# Nanobody design against 2-hydroxychromene-2-carboxylate isomerase

The target is 2-hydroxychromene-2-carboxylate isomerase from Gammaproteobacteria. Its site spans loops and helices, mixing acidic residues with hydrophobic patches.

Target sequence: MTSSIPKIIHYFDYKSPYAYLAQEEVFRLHVDTGQNVEWLPHTLDIPSFLGAAELDASGNDLIQTRNAHQWRRVKYSYMDCRREANRRGLTLRGPRKIFDSSVAHIGFLYAKQHGDFKNYHQLVFEQFWQRKLDIEDPTAIQSALQQSGIDANGFVKYLSRNGPDELRQIQQHAEASGVFGVPSYLIGDELFWGGEHIGHIRELSGLKPSGLELPGLKPPGLEQ

Starting nanobody (VHH): DVQLVESGGGLVQAGGSLRLSCAASGFIFSAYPMYWGRQAPGKGREWVSGIRAIRDRKAYASSVKGRFTISRDNAKNTLYLQMNNLKPEDTALYYCARKEPGSDPYGREYYWGQGTQVTVSS

Backbone model:
Amino acid sequence: MTSSIPKIIHYFDYKSPYAYLAQEEVFRLHVDTGQNVEWLPHTLDIPSFLGAAELDASGNDLIQTRNAHQWRRVKYSYMDCRREANRRGLTLRGPRKIFDSSVAHIGFLYAKQHGDFKNYHQLVFEQFWQRKLDIEDPTAIQSALQQSGIDANGFVKYLSRNGPDELRQIQQHAEASGVFGVPSYLIGDELFWGGEHIGHIRELSGLKPSGLELPGLKPPGLEQ
Amino acid sequence: DVQLVESGGGLVQAGGSLRLSCAASGFIFSAYPMYWGRQAPGKGREWVSGIRAIRDRKAYASSVKGRFTISRDNAKNTLYLQMNNLKPEDTALYYCARKEPGSDPYGREYYWGQGTQVTVSS
Repeated sequence: MTSSIPKIIHYFDYKSPYAYLAQEEVFRLHVDTGQNVEWLPHTLDIPSFLGAAELDASGNDLIQTRNAHQWRRVKYSYMDCRREANRRGLTLRGPRKIFDSSVAHIGFLYAKQHGDFKNYHQLVFEQFWQRKLDIEDPTAIQSALQQSGIDANGFVKYLSRNGPDELRQIQQHAEASGVFGVPSYLIGDELFWGGEHIGHIRELSGLKPSGLELPGLKPPGLEQ
Repeated sequence: DVQLVESGGGLVQAGGSLRLSCAASGFIFSAYPMYWGRQAPGKGREWVSGIRAIRDRKAYASSVKGRFTISRDNAKNTLYLQMNNLKPEDTALYYCARKEPGSDPYGREYYWGQGTQVTVSS
């Protein structure tokens, strides 16, 4: 036996297609490291980055502030992630608006405090990217918690009281540690951003590569 | 039971202002995003504005942006719509709404109030 590396803090956002594609490898990493991964949500502020867009059910604009460059960057990100999803037989249907994932993230914190979050985490990612879950709707998230085997009677109250502050504190600590995007991994004081780093993280943990290569992170306008 | 009751509508001249209120009951108001919609005679219902419970975000249809302001008072369980510089095309029955729990994130299943009439004369 060798000493294990420090706990691996994994930051995710349910509305990130890259985080969706990474989740399988993160659970595998957790198992293979003897449960050495800690999951924390990090809610991306997409409108500050990519402009805002909201479409009705027919695809007509309700709100649109994105310029042509921002639209091209968004379209490329979904095309890139869809290629990987298709190769793996996963469903990845881009949402028709920018969702606020904070409610779903507070749902994750609730799940973590009241049971095993794995089923909730998988269910929310899968149903969101199948366009079957409104991650902004407190009742829908309460139902997802219940479907995941968690007693969700206290969720809406948690959402109205302590939940937002706890999420904010996690967000602040992540930003102070340099987190600017997801998926990311913090080990001690060293930050890794993007799924392409998980192979290196496995090597640091004394593990063999998993064989799954994840697409690199290419946030529009920030990454070169 | 979710109940939404609008008030504050009326007749106003073009360029005038009105403030609509929506009294909410039957749910934890502060936990839910809330919306305003409107329906002009002979037309379908259209989305006007929304306000989230978390991260203090507001959104507006392009036709009302800059003229209408959505707000909420969680202590009073009340949603507001301040409408300034009203135009005849703003004439409609105005509804407040909360999303009905359901399977379709893009669906139009909402709890709606009975509405309050706003009539803007030229």

Numbering is sequential along each chain, and all mutations are in the binder. Initially, CDR1 lies against target Pro138, Thr139, Val156 and Leu159, CDR2 reaches target Asp45 and Glu136, and CDR3 covers the target loops around Phe99 and Asp134. All structures and binding effects here are computed; none are measured.

## Step 1: Ala31→Lys, Tyr32→Phe

Once these CDR1 mutations are made, the binder is predicted to grip far more loosely than the starting design. Ala31 rests on target Leu159, while Tyr32 contacts target Pro138 and hydrogen-bonds to Thr139. The variant cannot be placed reliably. A charge beside leucine or the missing hydroxyl could be responsible.

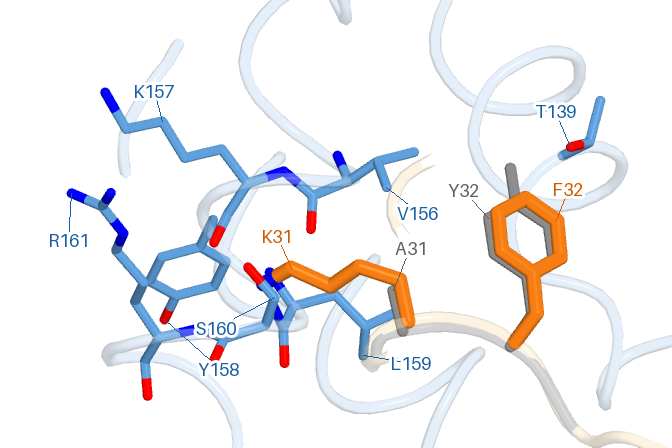
Ala31→Lys and Tyr32→Phe overlaid on the earlier pose near target Thr139 and Leu159, with old side chains gray, new ones orange and target residues blue. The close-ups each come from a single predicted structure, whose polar contacts are dashed; the description keeps to bonds found in a majority of the models.

## Step 2: Tyr32→Phe, Glu100→Tyr, Tyr106→Gln

With these mutations, predicted affinity falls sharply. In CDR3, Glu100 has no stable contact, but Tyr106 hydrogen-bonds to the target's Arg96 backbone and lies against Arg96, Phe99 and Arg131. Losing that ring may be costly, though no dependable pose emerges and the effects cannot be separated.

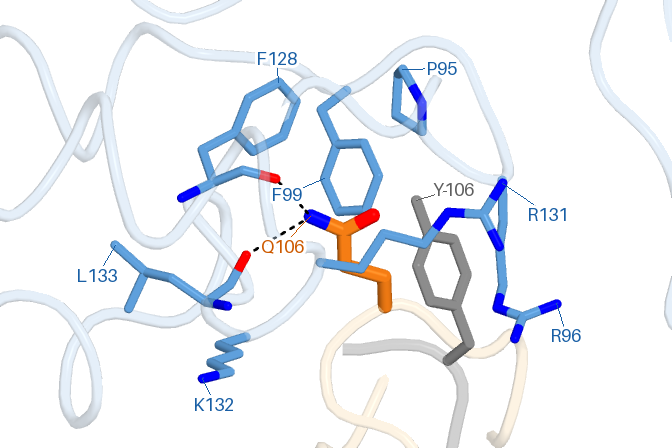
Tyr106→Gln near target Arg96, Phe99 and Arg131.

## Step 3: Ala31→Phe, Arg55→Tyr, Pro105→Gly

According to the structural model, this combination greatly decreases binding. Arg55 in CDR2 only grazes the target, whereas Pro105 in CDR3 sits against target Arg131 through Asp134. Glycine may loosen CDR3, or phenylalanine may crowd target Leu159, but the variant's placement is uncertain.

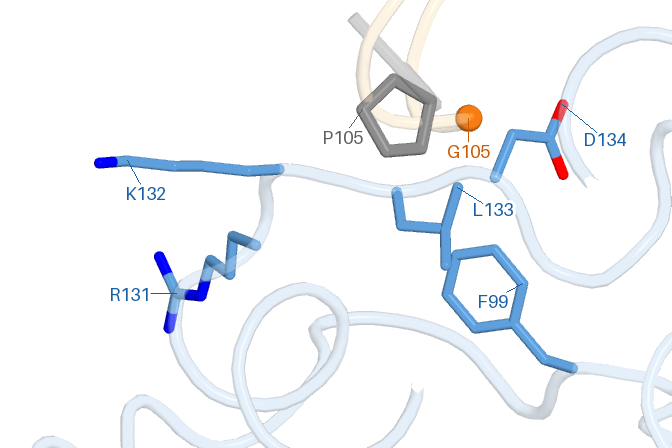
Pro105→Gly near target Phe99 and Arg131 through Asp134.

## Step 4: Ala31→Ile

Once Ala31→Ile is made, the binder is expected to grip more tightly, and this variant becomes the current lead. Alanine reaches only target Leu159; isoleucine adds Pro138 and Ser160, probably filling this largely nonpolar patch better. The binder also shifts: its Arg52 hydrogen-bonds to the target's Ile98 backbone, and its Arg55 meets target Thr43 and Asp100.

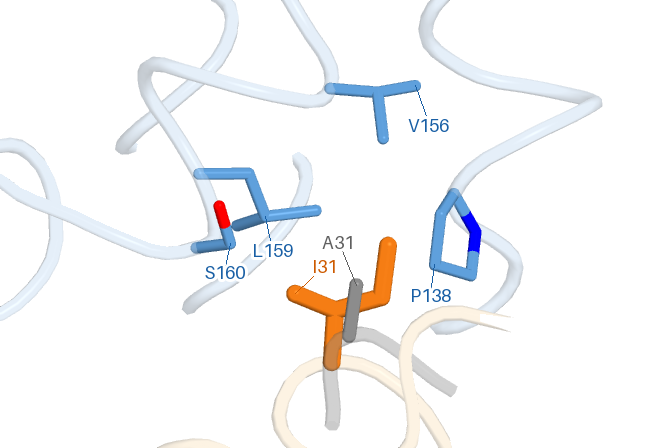
Ala31→Ile near target Pro138, Leu159 and Ser160.

## Step 5: Ile31→Val, Tyr32→Ile, Lys99→Asn

With these substitutions, computed affinity drops far below the current lead's. They shrink binder side chains that touch target Pro138 and remove the salt bridge from CDR3's Lys99 to target Asp134. Any of these could matter, and there is no reliable pose to inspect.

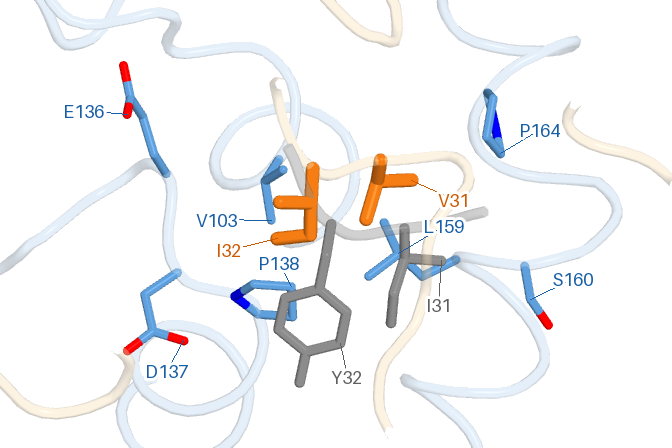
Ile31→Val and Tyr32→Ile near target Pro138, Leu159 and Ser160.

## Step 6: Pro101→Ser

In the model, Pro101→Ser increases binding, so it joins Ile31 in the current lead. This CDR3 proline merely rests on target Thr139. Serine, in a shifted pose, hydrogen-bonds to target Asp137 and Thr139, suggesting that this polar spot suits a small hydrogen-bond donor.

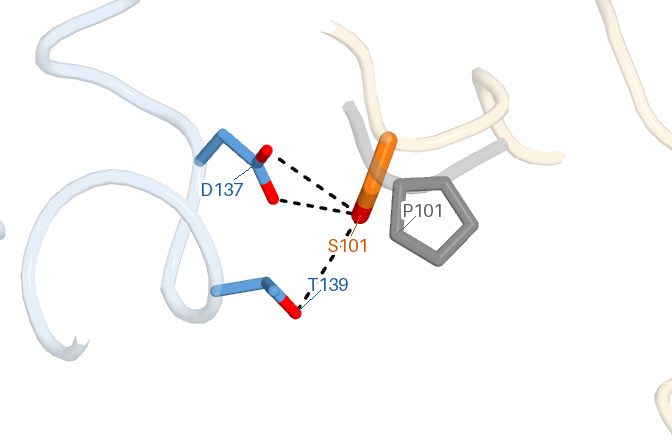
Pro101→Ser near target Asp137 and Thr139.

## Step 7: Ile31→Ala

Once Ile31 reverts to alanine, the predicted grip is far looser than the current lead's. The residue keeps target Leu159 but loses Pro138 and Ser160, and binder Ile54 parts from target Ile106 and Pro164. Isoleucine therefore seems to support neighboring CDR2 packing too.

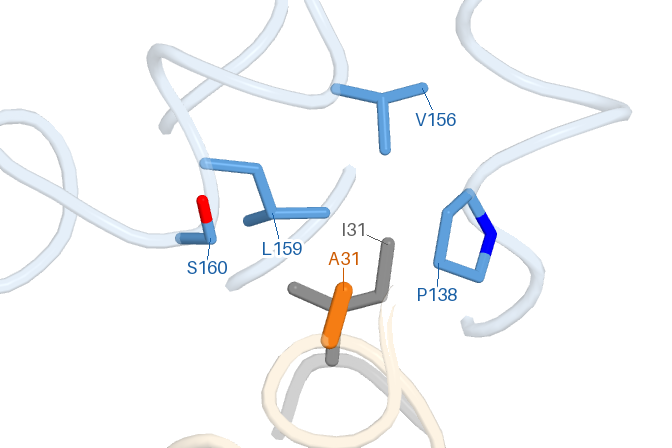
Ile31→Ala near target Pro138, Leu159 and Ser160.

## Step 8: Pro105→Lys

With Pro105→Lys, affinity is expected to decrease steeply. Proline fits against target Phe99 and Arg131 through Asp134, whereas lysine finds no lasting partner. The pose moves, binder Tyr106 loses its hydrogen bond, binder Arg55 loses a salt bridge to target Asp45, and binder Lys99 trades target Asp134 for Glu136. A flexible cation probably fits poorly beside target Arg131 and Lys132.

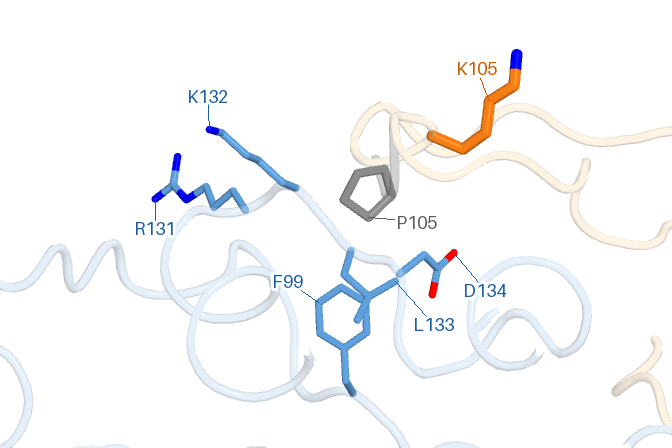
Pro105→Lys near target Phe99 and Arg131 through Asp134.

## Step 9: Ser30→His, Tyr32→Lys, Ser101→Lys

According to the model, these mutations weaken binding severely and leave the pose unresolved. Ser30 in CDR1 only brushes target Ser160. The lysines are likelier causes, since they replace residues that hydrogen-bond to target Thr139, but neither is tested alone.

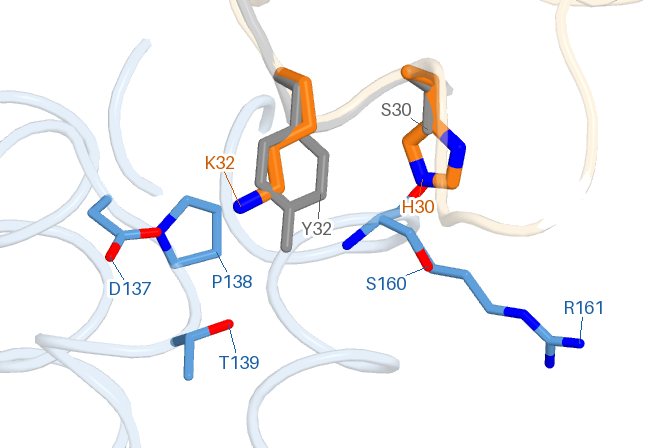
Tyr32→Lys and Ser30→His overlaid on the earlier pose near target Pro138, Thr139 and Ser160.

## Step 10: Ile31→Met

Once Ile31→Met is made, the binder is predicted to hold far more loosely than the current lead. Like alanine, methionine retains only target Leu159, and binder Ser101 loses its bond to target Thr139. Isoleucine's branched shape apparently matters beyond hydrophobicity alone.

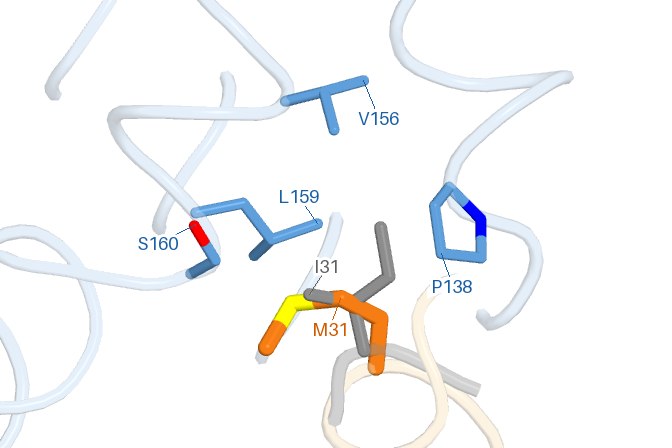
Ile31→Met near target Pro138, Leu159 and Ser160.

## Step 11: Lys99→Asn

With Lys99→Asn alone, predicted affinity decreases greatly. Lysine pairs with target Asp134 despite the nearby positive charge of target Lys97; asparagine just skims target Asp137. In the shifted pose, binder Arg108 bridges to target Asp134 and Glu136 but also approaches Lys97, while binder Pro105 leaves target Arg131. The substitute bridges apparently do not compensate.

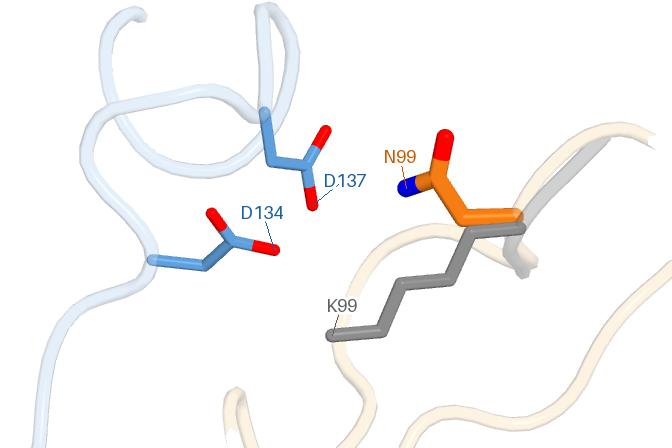
Lys99→Asn near target Asp134 and Asp137.

## Step 12: Tyr32→Arg, Ser101→Thr

The model indicates that this pair sharply reduces binding, with no trustworthy pose. Arginine removes the aromatic ring from target Pro138, while threonine's extra methyl could disturb bonding to target Asp137 and Thr139. Either may contribute.

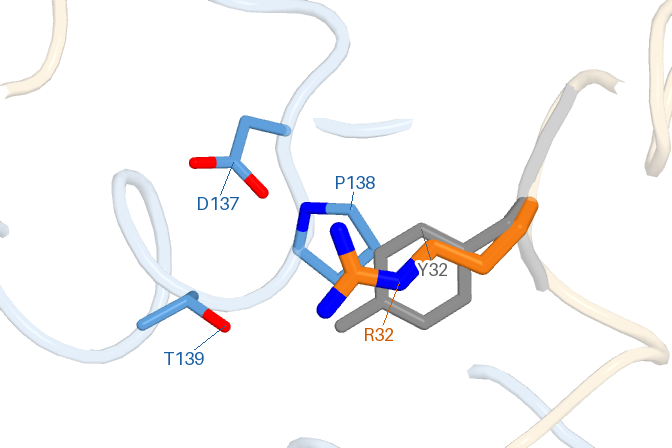
Tyr32→Arg overlaid on the earlier pose near target Asp137, Pro138 and Thr139.

## Step 13: Ile31→Ala, Ser101→Pro, Gly107→Ser

Once these mutations are made, the computed grip is far weaker than the current lead's. The reversions give up Ile31's broader packing and Ser101's hydrogen bonds, which probably explains the loss. CDR3 position 107 makes no persistent contact as either residue.

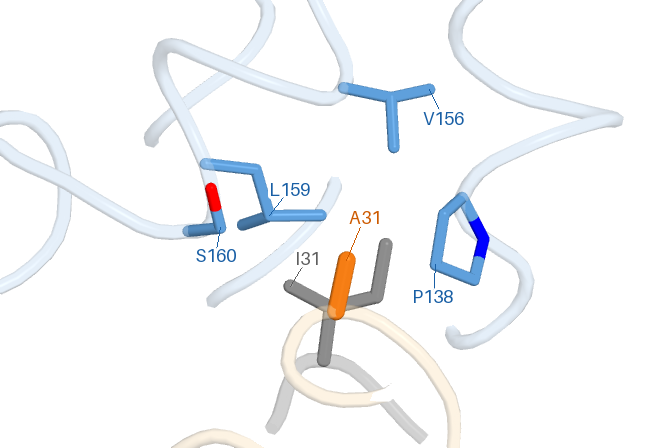
Ile31→Ala near target Pro138, Val156, Leu159 and Ser160.

## Step 14: Ile54→Arg, Ser103→Asp

With this pair, affinity is expected to fall heavily. Ile54 nestles among target Ser102, Ile106, Leu159 and Pro164, while Ser103 in CDR3 hardly reaches target Lys132. Putting a charge in that hydrophobic patch is a plausible cause, but it is not isolated and the pose is uncertain.

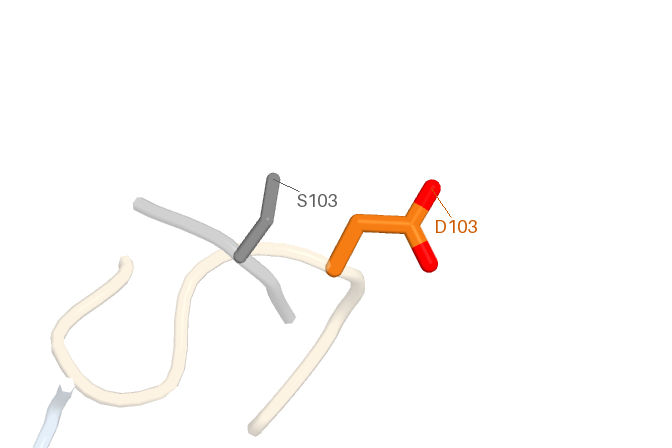
Ser103→Asp overlaid on the earlier pose, with no target residue close enough to draw.

## Step 15: Ser30→Val

According to the model, Ser30→Val leaves binding about the same, and the current lead stands. Valine settles against target Ser160, which serine only brushes. As the pose shifts, binder Trp47 gains contact with target Ser58 and Gly59, but binder Ser101 loses its bond to target Thr139. These changes may cancel.

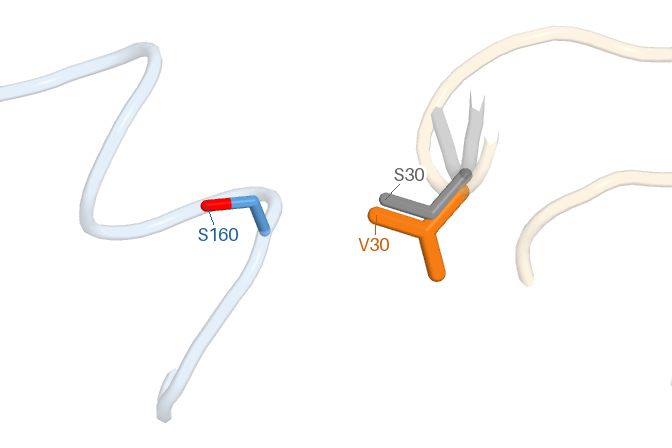
Ser30→Val near target Ser160.

## Step 16: Phe29→Leu, Arg57→Lys

Once both mutations are made, the binder is predicted to grip more tightly, and both enter the current lead. CDR1 position 29 has no stable contact either way, and CDR2 position 57 keeps its salt bridge to target Asp45. Binder Ile28 gains target Ser160, while binder Arg55 loses its bridge to target Asp45. These contacts do not clearly explain the gain.

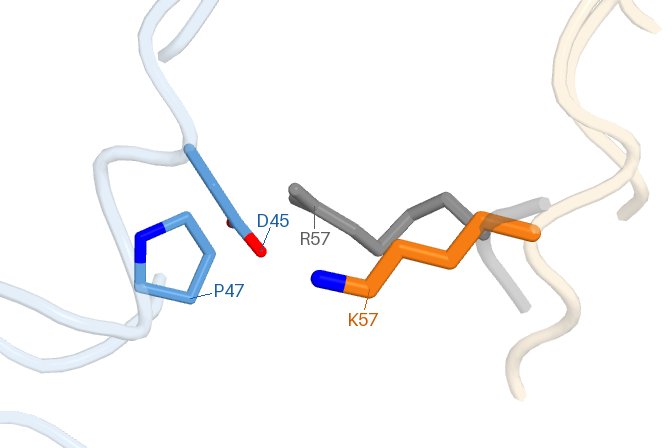
Arg57→Lys near target Asp45 and Pro47.

## Step 17: Arg55→Thr, Glu100→Lys, Asp104→Gly

With these mutations, predicted affinity rises above the current lead's, and all are kept. Thr55 and Gly104 only graze target Ser102 and Asp134, respectively, and position 100 still lacks a steady partner. New hydrogen bonds link binder Arg52 to target Ser48 and the binder's Gly102 backbone to target Asp137. Removing negative charge from CDR3 may suit this acidic surface, though no single mutation can be credited.

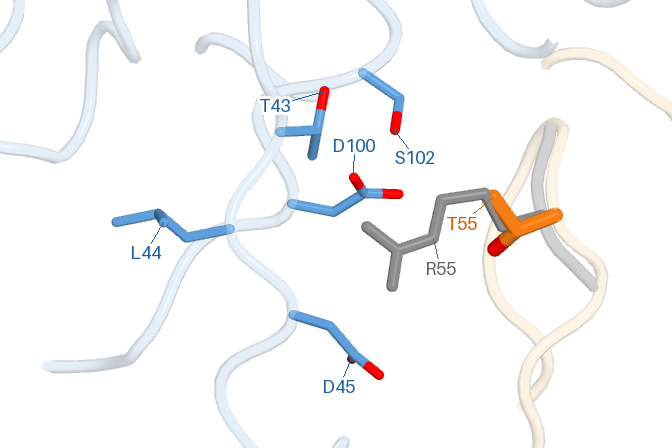
Arg55→Thr near target Thr43, Asp45, Asp100 and Ser102.

## Final design

The best design comes from step 17 and is predicted to bind far better than the start. It carries Phe29→Leu, Ala31→Ile, Arg55→Thr, Arg57→Lys, Glu100→Lys, Pro101→Ser and Asp104→Gly.

Final sequence: DVQLVESGGGLVQAGGSLRLSCAASGFILSIYPMYWGRQAPGKGREWVSGIRAITDKKAYASSVKGRFTISRDNAKNTLYLQMNNLKPEDTALYYCARKKSGSGPYGREYYWGQGTQVTVSS

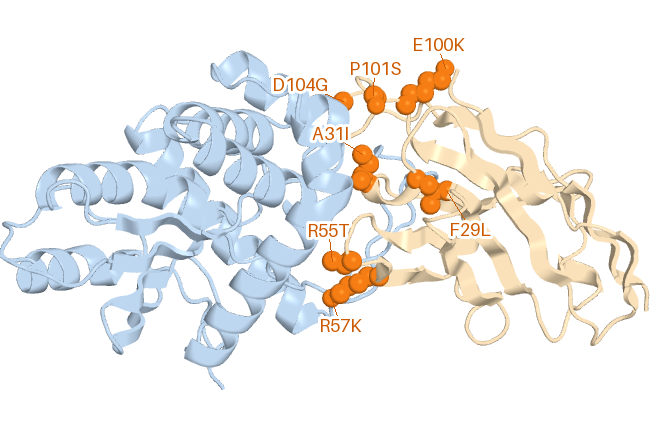
The final complex, with the target pale blue, the binder pale orange and side chains that differ from the start as orange spheres.

## What this target wants

The predictions favor branched, hydrophobic Ile31 against target Pro138 and Leu159, small, polar Ser101 at target Asp137 and Thr139, positive Lys99 opposite target Asp134, and compact Pro105 beside target Phe99. Single mutations support each choice.

With less direct evidence, they favor keeping aromatic Tyr32 and Tyr106, hydrophobic Ile54, a cation at binder position 57 and a less acidic CDR3. In the final model, binder Tyr35, Trp47, Arg108 and Tyr110 also engage the target loop from Leu50 to Leu55, though none is tested by mutation.

The predictions disfavor alanine or methionine at binder position 31, asparagine at 99 and lysine at 105. Positive charges at 31, 32, 54 or 101 also look risky, although they appear only alongside other mutations.